Side-chain changes in an antibody Fv against a Brevibacillus thioredoxin family protein

The target was a thioredoxin family protein from Brevibacillus: MEELSRTSIANILDPASSGKAAVFIYTPLCGTCKLAARMLEIVEQMLPGLPLYQVNINAMPELAEKWQVTSVPGLYLVERGVIAEKHFALHSVDFLYQQLKSFF

The starting Fv, numbered sequentially along each chain: VH: EVKLVESGGGLVQPGGSLKLSCATSGFTFSSHSFYWVRQNSEKRLEWVAFILSVGSYTFYADIVKGRFTISRDNAKNTLYLQMSRLKSEDTAMYYCTRYEVLEIDPDDYVPVLADWGQGTLVTVSA VL: DIQMTQTTSSLSASLGDRVTISCRASQDVLDLVNWYQQKPDGTVKLLIFYTDFLHSGVPSRFSGSGSGTDYSLTISNLEQEDIATYFCQQVDYVSPTFGGGTKLEIL

All structures and binding effects here were computed, not measured, and would need confirming by experiment.

1. The affinity of the mutant combining heavy-chain Gly55→Glu, Tyr57→Ile and Val112→Pro with light-chain Tyr93→Phe probably sank far below that of the starting design, which remained the reference. Heavy-chain Tyr57 had lain against target Met46 and hydrogen-bonded to target Tyr97, while light-chain Tyr93 had bonded to the backbone of target Val93. Neither replacement side chain could make such bonds, but the mutant could not be placed reliably on the target, so the cause stayed open.

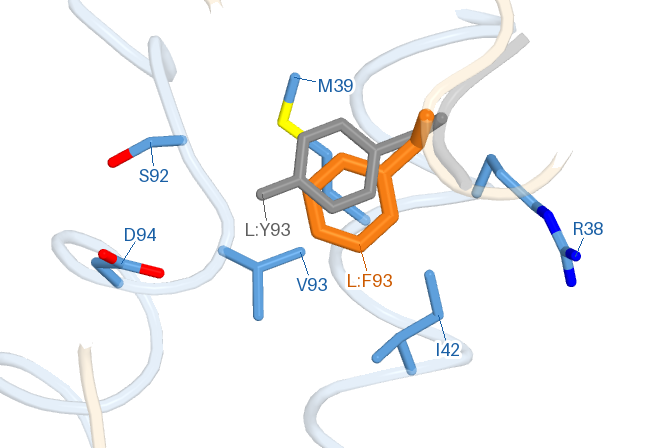
Light-chain Tyr93→Phe overlaid on the reference near target Met39, Ile42 and Val93, with the old side chain gray, the new one orange and target residues blue. Here and below, any dashes link polar atoms that lie close in one sampled model; only those that persist from model to model count as bonds in the text.

2. For heavy-chain Asp107→Tyr, the predicted consequence was that binding held. Both side chains rested against target Phe88 and Ala89. An aromatic ring might seem the better partner for that nonpolar patch, but it reached no additional residues, and the change was not kept.

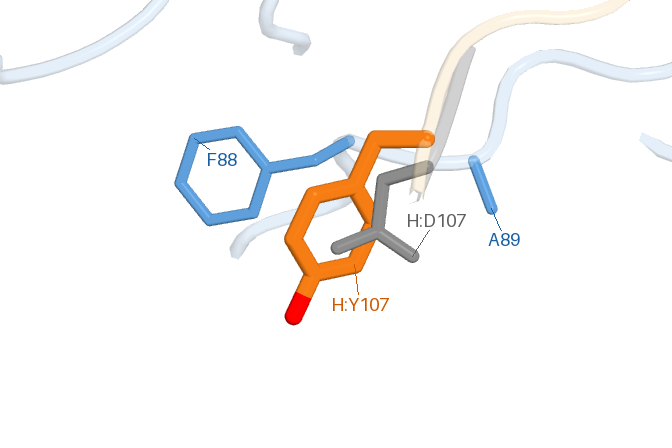
Heavy-chain Asp107→Tyr beside target Phe88 and Ala89.

3. Introducing heavy-chain Asp108→Ser gave no real shift in computed binding. Serine still touched target Thr32 but gave up the aspartate's hydrogen bond to it, and heavy-chain Asp107 slipped off target Ala89. That bond apparently contributed little, as is common when water can replace a polar partner. The reference stayed.

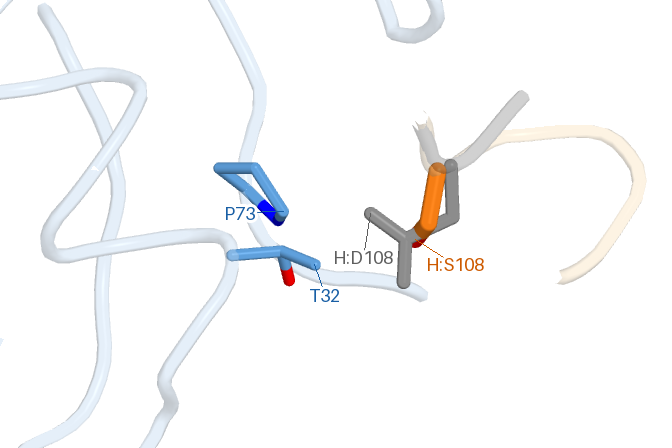
Heavy-chain Asp108→Ser with target Thr32 and Pro73.

4. Next came heavy-chain Val54→Ile, and the predicted call was essentially no effect on binding. The longer side chain kept its contact with target Asp94 and reached target Tyr97, while heavy-chain Ser33 lost its hydrogen bond to that aspartate. Gain and loss may have cancelled, and valine was retained.

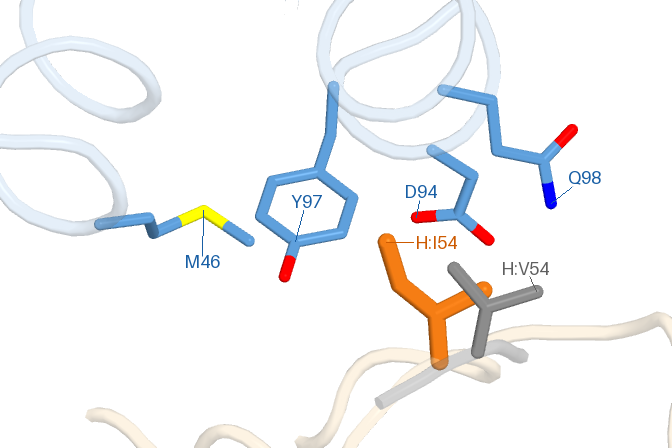
Heavy-chain Val54→Ile near target Asp94, Tyr97 and Gln98.

5. For light-chain Tyr93→Pro, the modelled result was a large gain in binding over the reference. Tyrosine had touched target Met39, Ile42 and Val93. Proline gave up target Val93, hydrogen bond included, and sat against Leu35, Arg38, Met39 and Ile42 along a target helix. Light-chain Leu32 also picked up target Lys34, though some contacts elsewhere lapsed. The compact ring plausibly fitted the helix face and stiffened CDR-L3. This mutant became the reference.

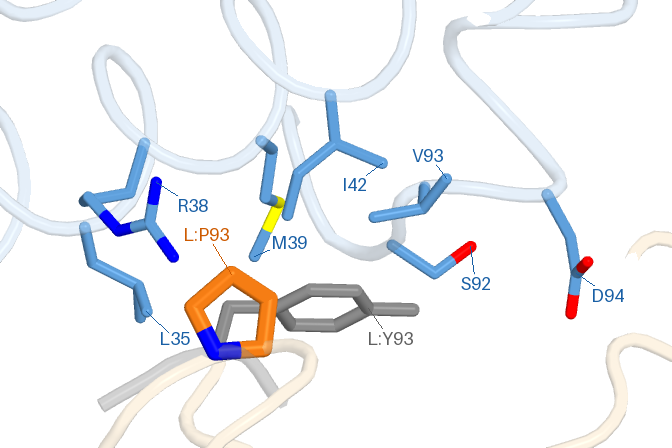
Light-chain Tyr93→Pro among target Leu35, Arg38, Met39, Ile42 and Val93.

6. Next to that reference, the mutant with heavy-chain Gly55→Glu, Val101→His and Pro106→Glu was predicted to bind better. Where glycine had made no lasting contact, Glu55 leaned on target Tyr97 and formed a salt bridge with target Lys101. Histidine added target Ser92 to valine's contact with target His91, while Glu106 had no steady partner. The new charge pair was a likely contributor, though it was never tested alone. All three changes were carried forward.

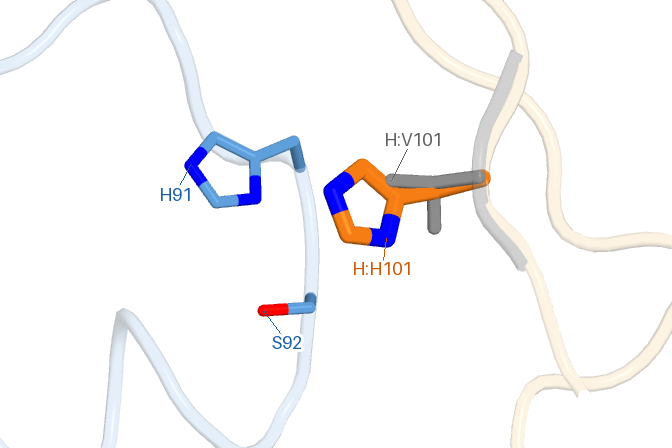
Heavy-chain Val101→His beside target His91 and Ser92.

7. With heavy-chain Tyr57→Lys and His101→Gln plus light-chain Pro96→Thr, affinity probably stayed level with the reference. Lysine still lay against target Met46, without tyrosine's hydrogen bond to its backbone, and glutamine covered target His91 and Ser92 as histidine had. Light-chain position 96 stayed out of the interface. Both heavy-chain sites seemed tolerant of other long side chains, but nothing was adopted.

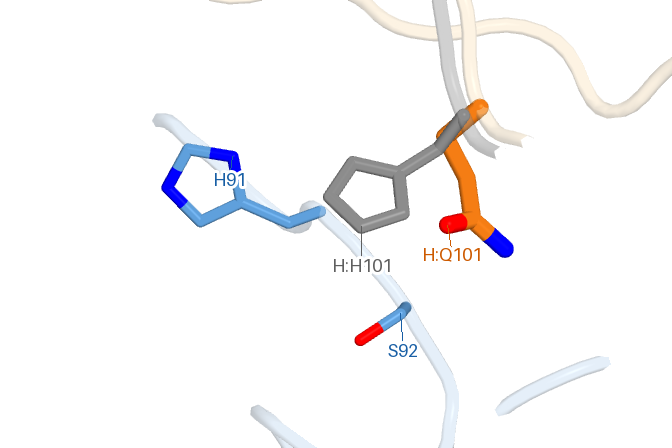
Heavy-chain His101→Gln beside target His91 and Ser92.

8. For heavy-chain Tyr109→Phe with light-chain Leu32→Met and Asp92→Lys, the expected consequence was that binding worsened sharply. No dependable bound arrangement emerged, leaving only the old contacts as a guide. Light-chain Asp92 had formed a salt bridge with target Arg38, so lysine would have set like charges together. That was the obvious suspect, although light-chain Leu32 had also been nestled against target Gly31, Lys34 and Leu35. The reference stood.

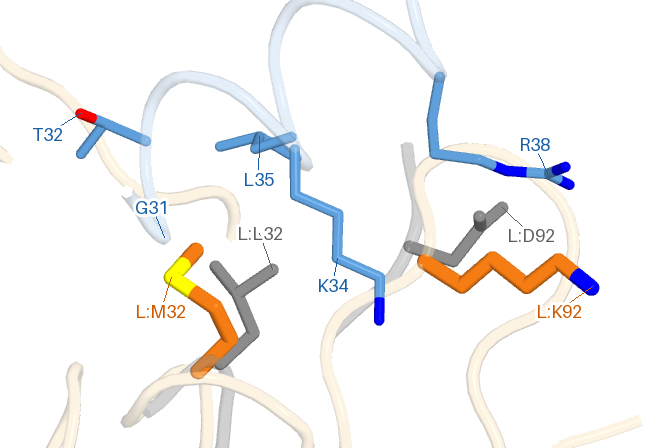
Light-chain Leu32→Met and Asp92→Lys with target Gly31, Lys34, Leu35 and Arg38.

9. Introducing heavy-chain Tyr109→Lys with light-chain Val29→Leu, Asp92→Ser and Pro93→Val brought a steep decline in predicted binding. Serine could not keep the salt bridge to target Arg38, valine only grazed target Ile42 and Gln45, and lysine hardly reached target His91. The Fv shifted, also separating heavy-chain Glu55 from target Lys101. A loosened CDR-L3 may have unsettled the whole interface, and the mutant was dropped.

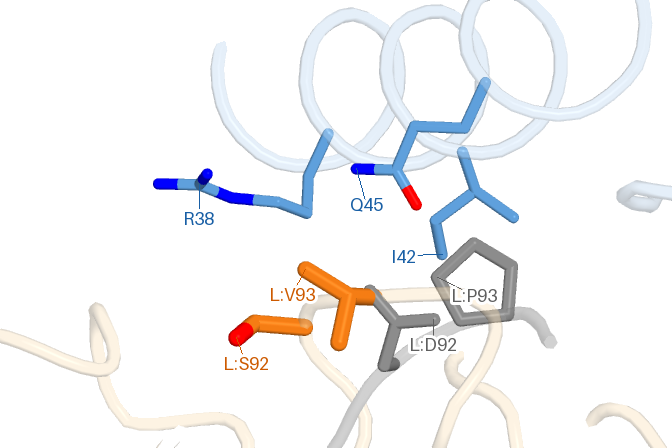
Light-chain Pro93→Val and Asp92→Ser, with the reference overlaid, near target Arg38, Ile42 and Gln45.

10. Then came heavy-chain Ser53→Tyr, Phe59→Glu and His101→Gly with light-chain Leu32→Ile, and the predicted call was greatly reduced binding. Glutamate lost phenylalanine's contact with target Ile42, glycine left target His91 almost untouched, and isoleucine no longer reached target Lys34. Tyrosine still bonded to target Asp94, through its own backbone. Stripping away packing and placing a charge near a hydrophobic patch could both have hurt. None of these changes was kept.

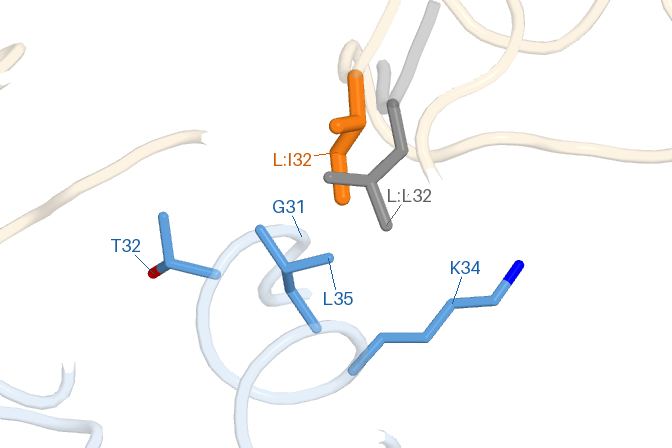
Light-chain Leu32→Ile near target Gly31, Lys34 and Leu35.

11. For light-chain Asp92→Tyr alone, the computed result was a large loss of binding relative to the reference. The salt bridge with target Arg38 gave way to a glancing contact, and neighbouring light-chain Pro93 came off target Met39 and Ile42. As an isolated change, this was the clearest evidence for the aspartate, which seemed both to pair with the arginine and to keep its loop seated. It stayed in the reference.

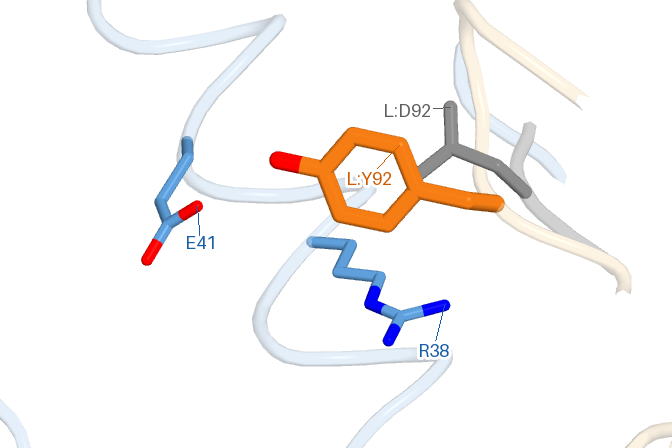
Light-chain Asp92→Tyr with target Arg38 and Glu41.

12. With heavy-chain Glu55→Tyr and Asp107→Ser plus light-chain Asp92→Thr, affinity probably fell far below the reference. Tyrosine still touched target Tyr97 and Lys101, and threonine brushed target Arg38, but neither neutral side chain could form a salt bridge. Serine met target Phe88 in place of Ala89. Lost charge pairing was the likeliest explanation, in line with the previous mutant, and the reference was unchanged.

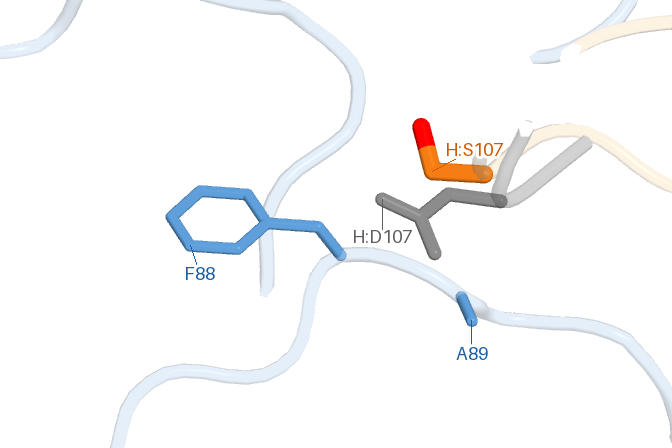
Heavy-chain Asp107→Ser beside target Phe88 and Ala89.

13. For heavy-chain Tyr109→Pro with light-chain Leu30→His, Tyr50→Lys and Val94→Ser, the modelled consequence was much weaker binding. Leucine had covered target Leu29, Cys30, Gly31 and Lys34, whereas histidine kept only Gly31 and Lys34, and the new lysine found no steady partner. Proline and serine retained target His91 and Ile42, respectively, but heavy-chain contacts elsewhere lapsed. Thinner nonpolar packing or a distorted CDR-H3 might have been responsible. The mutant was set aside.

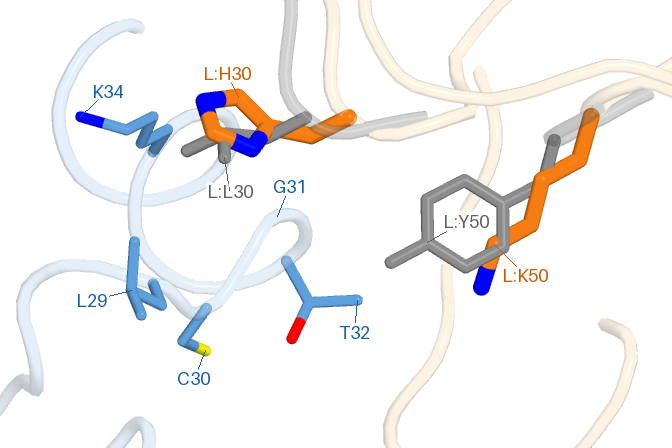
Light-chain Leu30→His and Tyr50→Lys near target Leu29, Cys30, Gly31, Thr32 and Lys34.

14. Next to the reference, the mutant with heavy-chain Val54→Asn and Phe59→Ile plus light-chain Asp28→Thr and Pro93→Gln was predicted to bind far worse. Glutamine left proline's place on the helix and merely skimmed target Gln45, isoleucine lost target Ile42, and threonine lost target Lys34. Asparagine bonded to target Gln98 instead of Asp94. As in mutant 9, which also replaced the proline, the Fv moved and the salt bridge to target Lys101 broke, suggesting that the ring helped seat this reference. No change was retained.

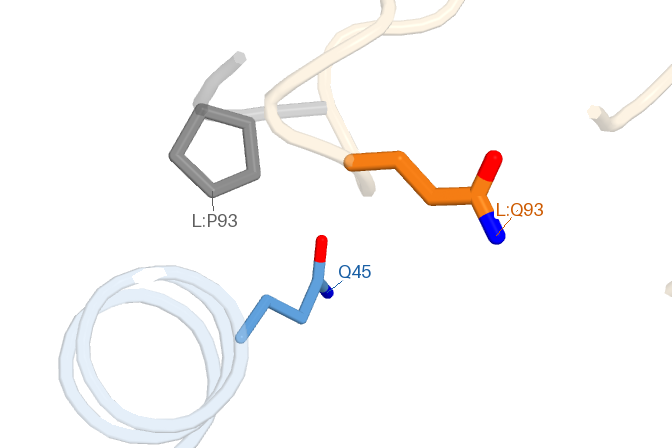
Light-chain Pro93→Gln, with the reference overlaid, near target Gln45.

15. Introducing heavy-chain Tyr57→Phe, Asp107→Tyr, Asp108→Asn and Leu113→Phe gave an improvement in predicted binding. Phe57 gave up the hydrogen bond to the target Met46 backbone but lay against both that methionine and target Tyr97. Tyr107 spanned target Phe88 and Ala89, where aspartate had touched only the alanine. Asn108 stayed on target Thr32, and Phe113 made no lasting contact. Broader aromatic packing may have helped, although Asp107→Tyr alone had been neutral earlier, so no single change earned the credit. All four were kept.

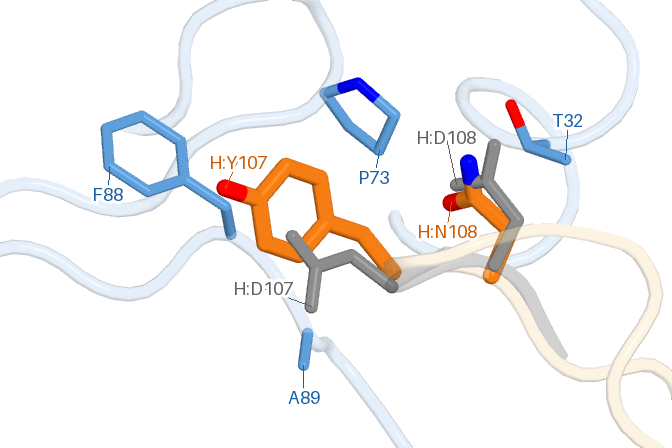
Heavy-chain Asp107→Tyr and Asp108→Asn with target Thr32, Pro73, Phe88 and Ala89.

The best design overall combined mutants 5, 6 and 15, and was predicted to bind far better than the start, with a confidently modelled interface: VH: EVKLVESGGGLVQPGGSLKLSCATSGFTFSSHSFYWVRQNSEKRLEWVAFILSVESFTFYADIVKGRFTISRDNAKNTLYLQMSRLKSEDTAMYYCTRYEHLEIDEYNYVPVFADWGQGTLVTVSA VL: DIQMTQTTSSLSASLGDRVTISCRASQDVLDLVNWYQQKPDGTVKLLIFYTDFLHSGVPSRFSGSGSGTDYSLTISNLEQEDIATYFCQQVDPVSPTFGGGTKLEIL

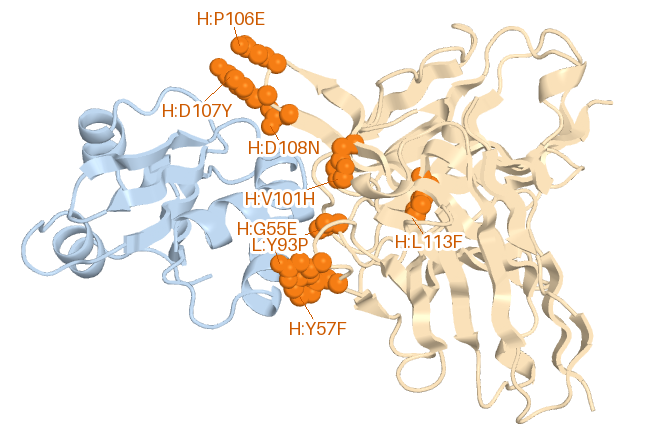
The whole final complex, with the target pale blue, the Fv pale orange and side chains that differ from the start as orange spheres.

The predictions favored, above all, aspartate at light-chain 92 facing target Arg38, with a compact proline at light-chain 93 against the same helix near target Met39. Grouped changes gave less direct support for nonpolar side chains nearby: leucines at light-chain 30 and 32 over the target stretch from Leu29 to Leu35, and phenylalanine at heavy-chain 59 on target Ile42.

Elsewhere on the heavy chain, the favored design had hydrogen bonds from Ser33, Ser53 and the Val54 backbone to target Asp94, glutamate at 55 opposite target Lys101, and aromatic rings at 57, against target Met46 and Tyr97, and at 107, against target Phe88 and Ala89. Heavy-chain 54, 57, 101, 107 and 108 each tolerated some variation. The predictions argued against neutralising or reversing the charge at light-chain 92 and, less directly, against replacing the neighbouring proline or putting polar side chains on the target's hydrophobic patches.